# Side-chain chemistry of a minibinder for a response regulator receiver

The site considered here, on a response regulator receiver from Burkholderiaceae, poses a problem of mixed chemistry. Its helices present mostly nonpolar side chains, while the neighbouring loops carry hydroxyl groups, charges and backbone amides. A binder must cover the former without leaving the latter buried and unpaired. All structures and outcomes described here come from model predictions, and none from experiment.

Target sequence: MTPGVKLHRMLIADTTPMIAQGLKLLLNDGSLPVLVGISSCRIELMDRLQHSKTDLLILDPAFVQRDLDLGNMDSIASLSHRFPRLSILLHTTVTDPQLLEKMSKLDRFSIASKADELQDVVQIVRRLLKGETDIMSPKTERMICQARSLRRLLPELYAF

Starting minibinder, 64 residues: SKELRAKADEFKTAADDFRQTSEELIARAERNGGTKEDIAEAKKQIEMLLSLLQKILNQVIALA

Predicted complex (target, then binder):
């Protein structure tokens, strides 16, 4: 760790505890200037966000909203309003391109797929800690772009 | 290093338990008449999680 470098505070909130623990181990390997915590439940997460400064949250969407769909993202969207300085990386199993595209339009949210390579996820974390915003991972971008290409090639299937 | 190796062993055990539990859940859903579409989606999500857990385990071992 280089003297004088700002230490960032991160939280991981994931419905699969082993993923949260594993990511914490990999991110705390000394290559990033971070303090990484894990939130055990929604109530503890909200309490931690309210009473401590957190720079980046890696969030499995299901941790705060089980019924995520095109008409209902209110619990996730409200996080950016309640905590305007918080950067959020969604780390999700969602593969539905319409839902991913809607998630990508949320202000101050970035998206990584749980299908992404770990090195891609770690690199996204580095970019977010440097102040970049609204990053989409390679697998997330591929899913959205492939759906858009099909709409252009087969407009008669999607005109209805 | 010894602490990291102990964590890697715990991870391997937990990942093996997760795989076994997930296989049992899928088998139960099949026996209980789950639709082919619902079972396929559950398998897809479980395989994504298992693949990620294996990638995490491999990286933790490499650091140890």
């Amino acid at each position: 760790m280089t003297p004088g470098v700002k230490l960032h505070r991160m939280l991981i909130a994931d419905t699969t505890p082993m993923i949260a623990q594993g990511l914490k181990l990999l991110l705390n390997d000394g290559s990033l200037p971070v303090l990484v915590g894990i939130s055990s439940c929604r109530i503890e997460l909200m309490d931690r966000l309210q009473h401590s400064k957190t720079d980046l949250l890696i969030l499995d969407p299901a941790f705060v909203q089980r019924d995520l769909d095109l008409g209902n993202m209110d619990s996730i969207a409200s996080l950016s309003h309640r905590f305007p300085r918080l950067s959020i990386l969604l780390h999700t199993t969602v593969t539905d391109p319409q839902l991913l595209e809607k998630m990508s339009k949320l202000d101050r949210f970035s998206i990584a797929s749980k299908a992404d390579e770990l090195q891609d996820v770690v690199q996204i974390v580095r970019r977010l800690l440097k102040g970049e915003t609204d990053i989409m991972s390679p697998k997330t971008e591929r899913m959205i772009c492939q759906a858009r290409s099909l709409r252009r090639l087969l407009p008669e299937l999607y005109a209805f | 290093s010894k602490e990291l190796r102990a964590k890697a062993d715990e991870f391997k055990t937990a990942a093996d338990d997760f795989r076994q539990t997930s296989e049992e859940l899928i088998a139960r859903a099949e026996r209980n008449g789950g639709t082919k579409e619902d079972i396929a989606e559950a398998k897809k999500q479980i395989e994504m999680l298992l693949s990620l857990l294996q990638k995490i385990l491999n990286q933790v071992i490499a650091l140890a």

The binder meets the target with two helices. Each variant is compared with the baseline, meaning the best design up to that point, and every mutation is in the binder.

1. F18L replaces a ring on the first helix that rests against target M18. The variant is a better predicted binder and becomes the baseline. The new leucine has no lasting contact with the target, but binder K55 gains a hydrogen bond to the backbone of target A115. The smaller side chain may let the helices settle differently, although the contacts do not establish this.

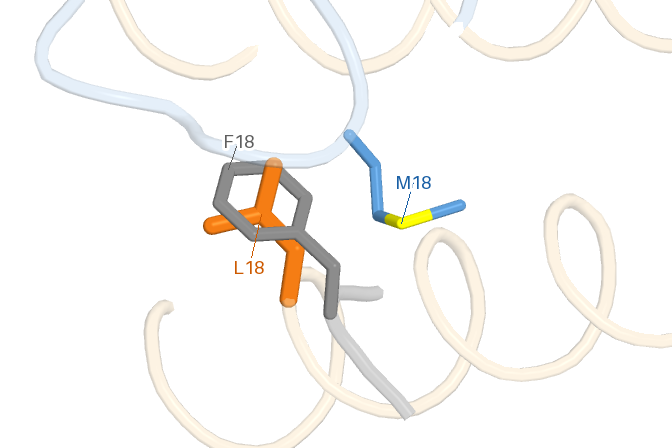
F18L beside target M18, with the old side chain in gray, the new one in orange and target residues in blue. In every panel, a dashed line is a polar contact in that particular model; the description keeps to bonds found in a majority of the models.

2. L49K puts a charge on the second helix, where leucine touches target T93 and K114. The result is a far poorer predicted binder, for which no reliable binding arrangement emerges. A plausible cause is the cost of partly burying a positive charge next to that of target K114.

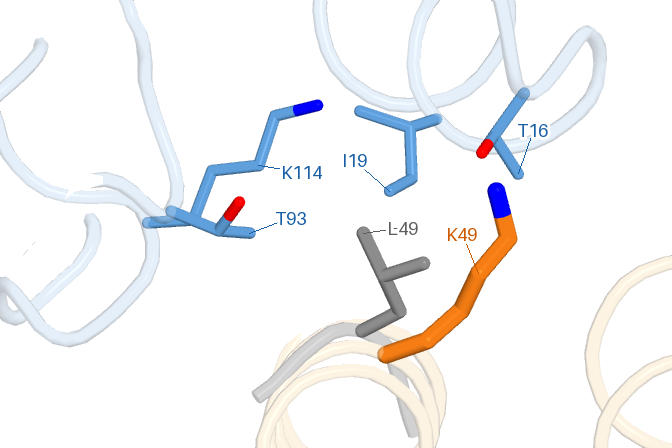
L49K, overlaid on the baseline's pose, with target T16, I19, T93 and K114.

3. F11T exchanges the ring lying across target M18, Q21 and G22 for a short polar side chain. This is a much poorer predicted binder, and its position on the target is uncertain. Glycine leaves a shallow hollow on a helix surface, and threonine is probably too small to cover the one at target G22.

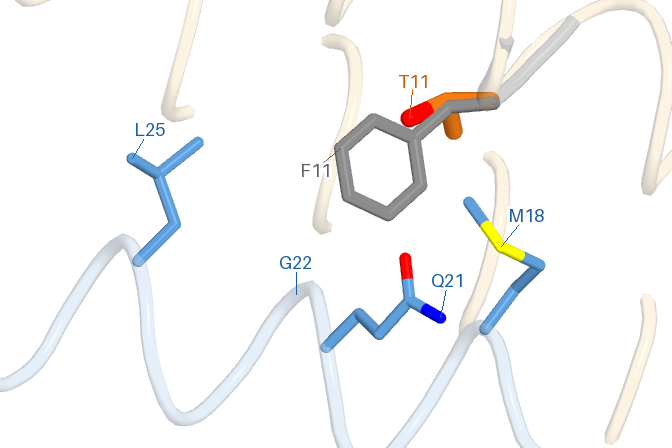
F11T, overlaid on the baseline's pose, with target M18, Q21, G22 and L25.

4. F11A/L52I removes the same ring and moves the branch point of a leucine that contacts target I19, K114 and L118. The pair gives a far poorer predicted binder with no dependable placement. Given variant 3, losing the ring could be enough, so the effect of isoleucine remains unknown.

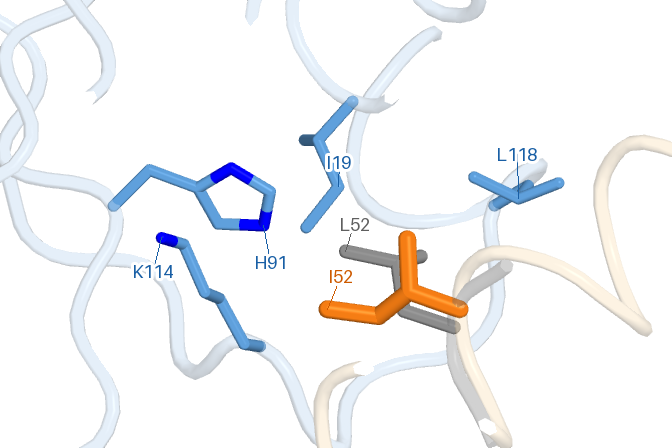
L52I, overlaid on the baseline's pose, with target I19, H91, K114 and L118.

5. F11Y adds a hydroxyl to the ring that covers target M18, Q21 and G22. The variant is a poorer predicted binder. Tyrosine still touches target M18 and G22 and forms hydrogen bonds to their backbone, but loses target Q21. Those bonds may not repay the cost of stripping water from the hydroxyl.

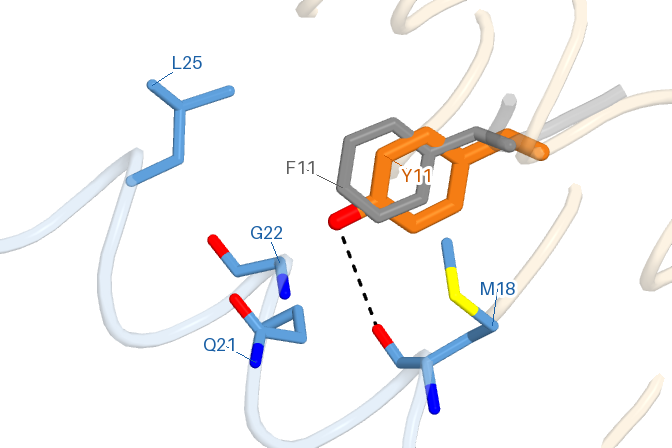
F11Y with target M18, Q21, G22 and L25.

6. L52F/L53V changes adjacent leucines, the first touching target I19, K114 and L118, the second target M18 and I19. Together they make a better predicted binder, which is carried forward. F52 keeps the old contacts and extends to target H91 and V121, while V53 retains its predecessor's partners. Binder K55 gains a hydrogen bond to the backbone of target D116, and binder I56 gains contact with target M18 and I19. The ring appears to fill a pocket more deeply, though the mutations cannot be credited separately.

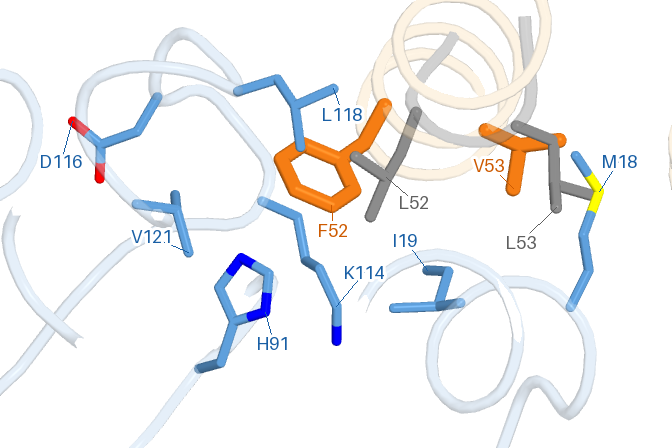
L52F/L53V with target M18, I19, H91, K114, D116, L118 and V121.

7. F11Y/F52L alters the ring over target M18, Q21 and G22, and the ring reaching target H91 and V121. Compared with the baseline, it is a far poorer predicted binder. Y11 hydrogen-bonds to the backbone of target M18 but loses target Q21, and L52 falls short of target H91 and V121. Binder K55 also loses its bond to target D116. Tyrosine was already unfavourable alone, and a less completely filled pocket may compound the cost.

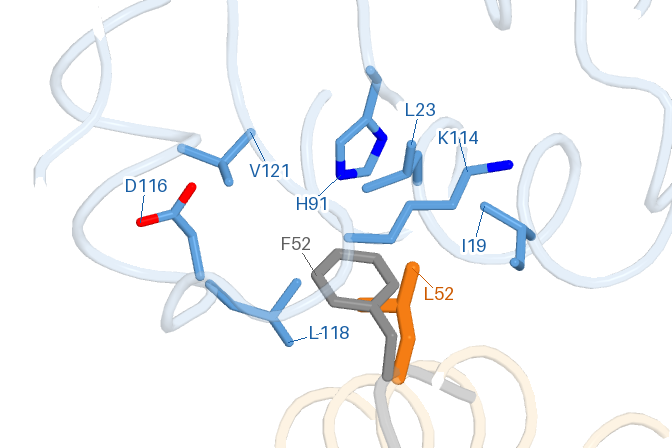
F52L with target I19, L23, H91, K114, D116, L118 and V121.

8. M48I/F52L pairs the same reversion of the pocket ring with replacement of a methionine lying along target T93, K114 and A115. The predicted binder is about as good as the baseline, which is retained. I48 keeps the methionine's partners, whereas L52 again misses target H91 and V121 and binder K55 loses its bond to target D116. Binder F11 gains target L25. Leucine at 52 is therefore workable in some contexts, perhaps because isoleucine compensates.

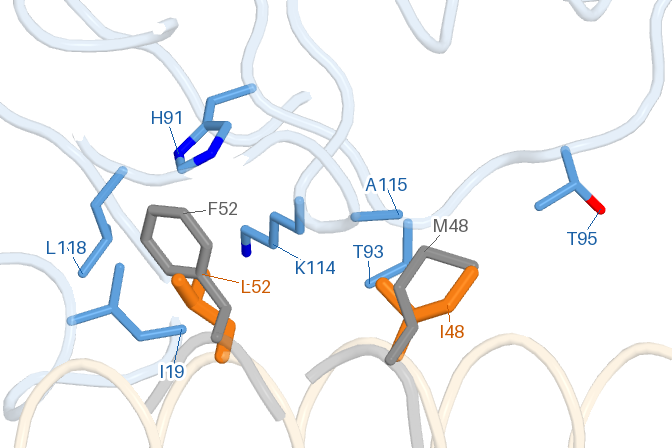
M48I/F52L with target I19, H91, T93, T95, K114, A115 and L118.

9. V53F enlarges the side chain facing target M18 and I19. A poorer predicted binder results. The ring touches the same residues, while binder I56 trades target M18 for target L26 and binder F52 picks up target L23. The added bulk seems to shift its neighbours without finding new surface of its own.

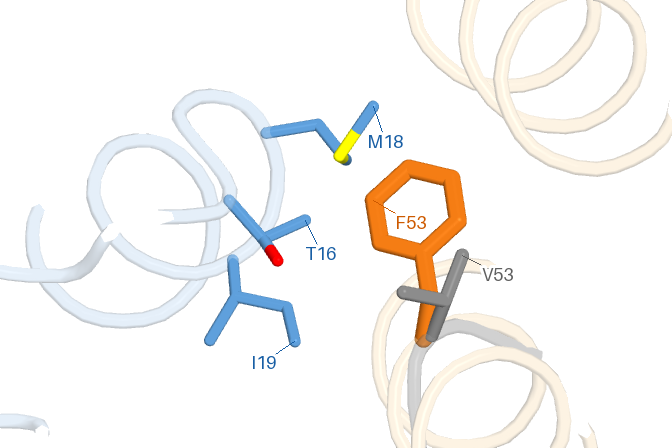
V53F with target T16, M18 and I19.

10. D38S/F52V changes an aspartate that has no regular target contact and shrinks the pocket ring. The combination is a much poorer predicted binder. S38 remains off the interface, V52 holds only target I19 and K114, and the bond from binder K55 to target D116 disappears. Valine is probably too short, since it misses even target L118, which leucine reaches, but D38S may contribute.

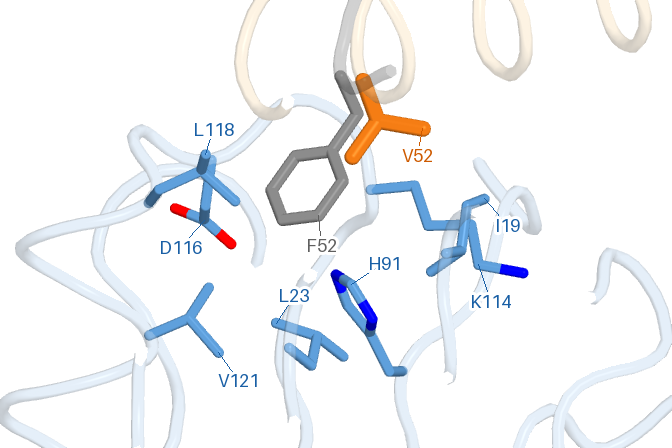
F52V with target I19, L23, H91, K114, D116, L118 and V121.

11. D38A/E41K replaces two acidic residues, of which only E41 grazes the target, at its T95. This variant is a poorer predicted binder. Neither new residue holds a target contact, and binder M48 gains target T95. The contacts do not explain the decline, which might reflect altered charge or helix stability.

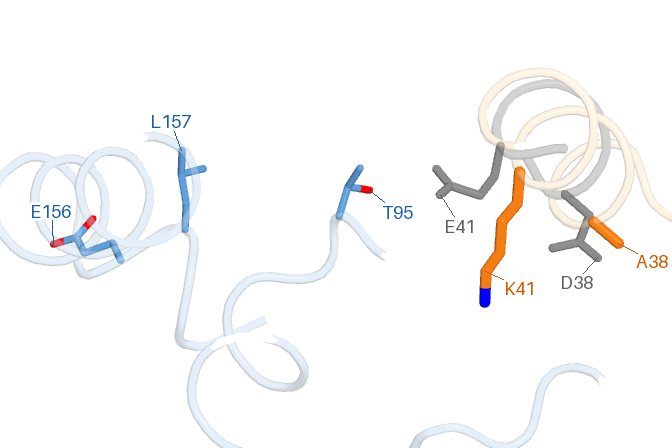
D38A/E41K with target T95, E156 and L157.

12. M48F substitutes a rigid ring for the flexible chain along target T93, K114 and A115. It yields a far poorer predicted binder that cannot be docked with any certainty. Since isoleucine was accommodated in variant 8, this loop surface probably accepts a medium aliphatic group but lacks room for a ring.

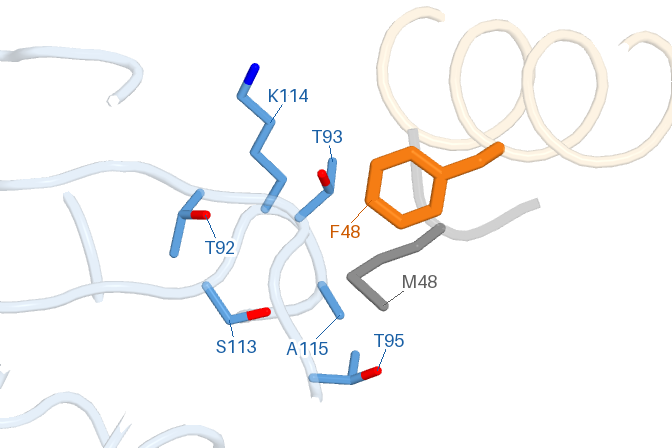
M48F, overlaid on the baseline's pose, with target T92, T93, T95, S113, K114 and A115.

13. F11L places an aliphatic group where the ring spans target M18, Q21 and G22. The change produces a poorer predicted binder. Leucine touches target M18 and L25 but leaves target Q21 and G22, and new contacts from binder K7, L49 and V60 do not make up the difference. Hydrophobicity alone seems insufficient, and the flat face of phenylalanine probably matters.

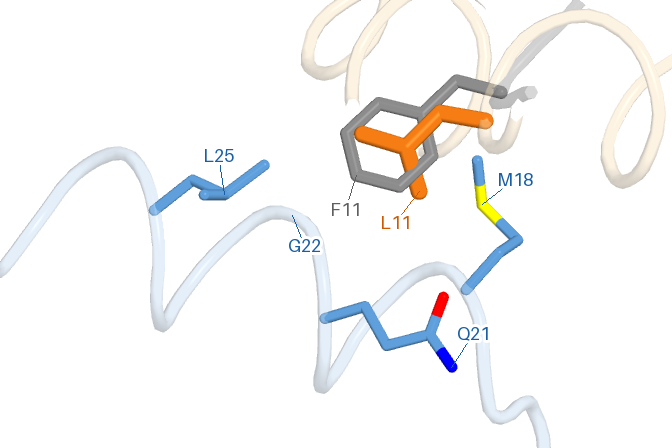
F11L with target M18, Q21, G22 and L25.

14. A15G/A42G removes methyl groups from both helices, where A15 only brushes target M18 and A42 has no persistent contact. As a predicted binder the variant is essentially unchanged, and the baseline stays. The glycines have the same marginal roles, although binder I56 loses target M18. Neither methyl group appears important to the interface.

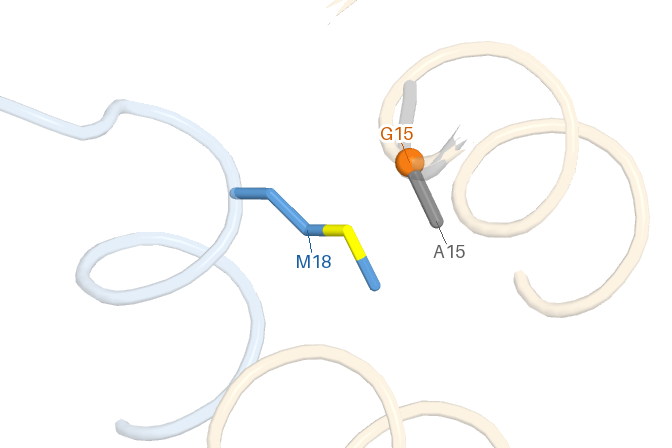
A15G beside target M18.

15. L49T/V53Q introduces neutral polar side chains. In the baseline, L49 lies only loosely against target T16, I19 and K114, and V53 contacts target M18 and I19. The variant is a better predicted binder and takes over as baseline. Both new residues contact target T16, and Q53 keeps target M18 and I19. Binder M48 gains target T95, and binder F52 gains target L23. Uncharged polar groups may suit this border between loop and helix, though neither shows a hydrogen bond to the target and their effects are not separated.

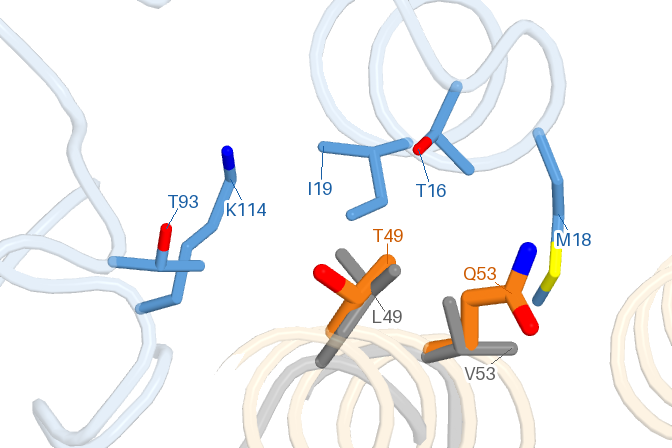
L49T/V53Q with target T16, M18, I19, T93 and K114.

16. K7V/F52N replaces a lysine that skims target L25 and the ring enclosed by target I19, L23, H91, K114, L118 and V121. The outcome is a far poorer predicted binder that sits differently on the target. N52 makes no sustained contact, and V7 meets target L150, outside the original site. A small amide in a largely nonpolar pocket is the likelier cause, but K7V is not tested alone.

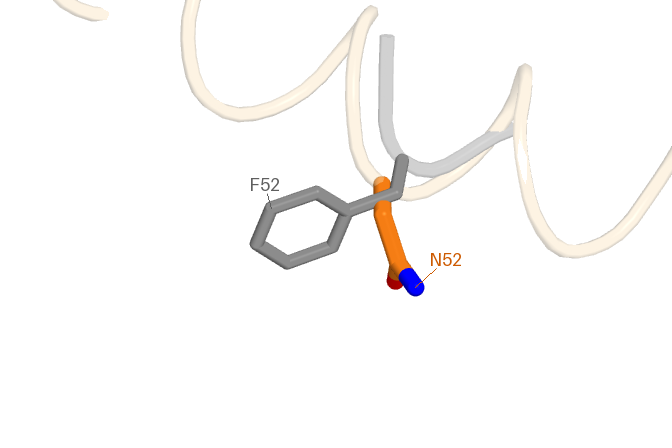
F52N, with the baseline binder overlaid on the variant's pose and no target residue near enough to be drawn.

The best design is variant 15, which differs from the start by F18L/L49T/L52F/L53Q. It is a far better predicted binder than the starting design, and its interface is modelled with confidence.

Final sequence: SKELRAKADEFKTAADDLRQTSEELIARAERNGGTKEDIAEAKKQIEMTLSFQQKILNQVIALA

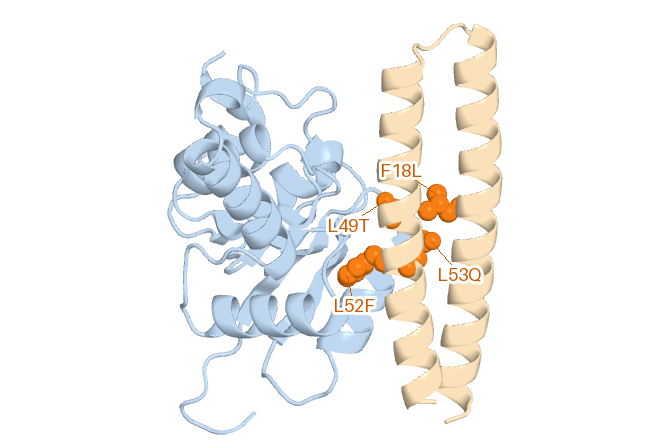
The final complex, with the target in pale blue, the binder in pale orange and side chains that differ from the start as orange spheres.

For this target, the predictions favour an interface built around two nonpolar anchors. Binder position 11 is best served by phenylalanine lying over target M18, Q21 and G22, with tyrosine, leucine and smaller residues all faring worse. Binder position 52 calls for a large hydrophobic group in the pocket between target I19 and L118. Phenylalanine reaches furthest, leucine can suffice, and variants carrying valine or asparagine do badly.

Around these anchors, the favoured design has a medium aliphatic side chain at binder position 48, neutral polar residues at 49 and 53 beside target T16, and leucine in place of phenylalanine at 18. Binder I56 extends the nonpolar contact, while binder K44 hydrogen-bonds to target T95 and binder K55 to the backbone of target A115 and D116, although these residues were never varied. The predictions argue against rings at binder positions 48 and 53, lysine at 49, and, more tentatively, removing the acidic pair at 38 and 41.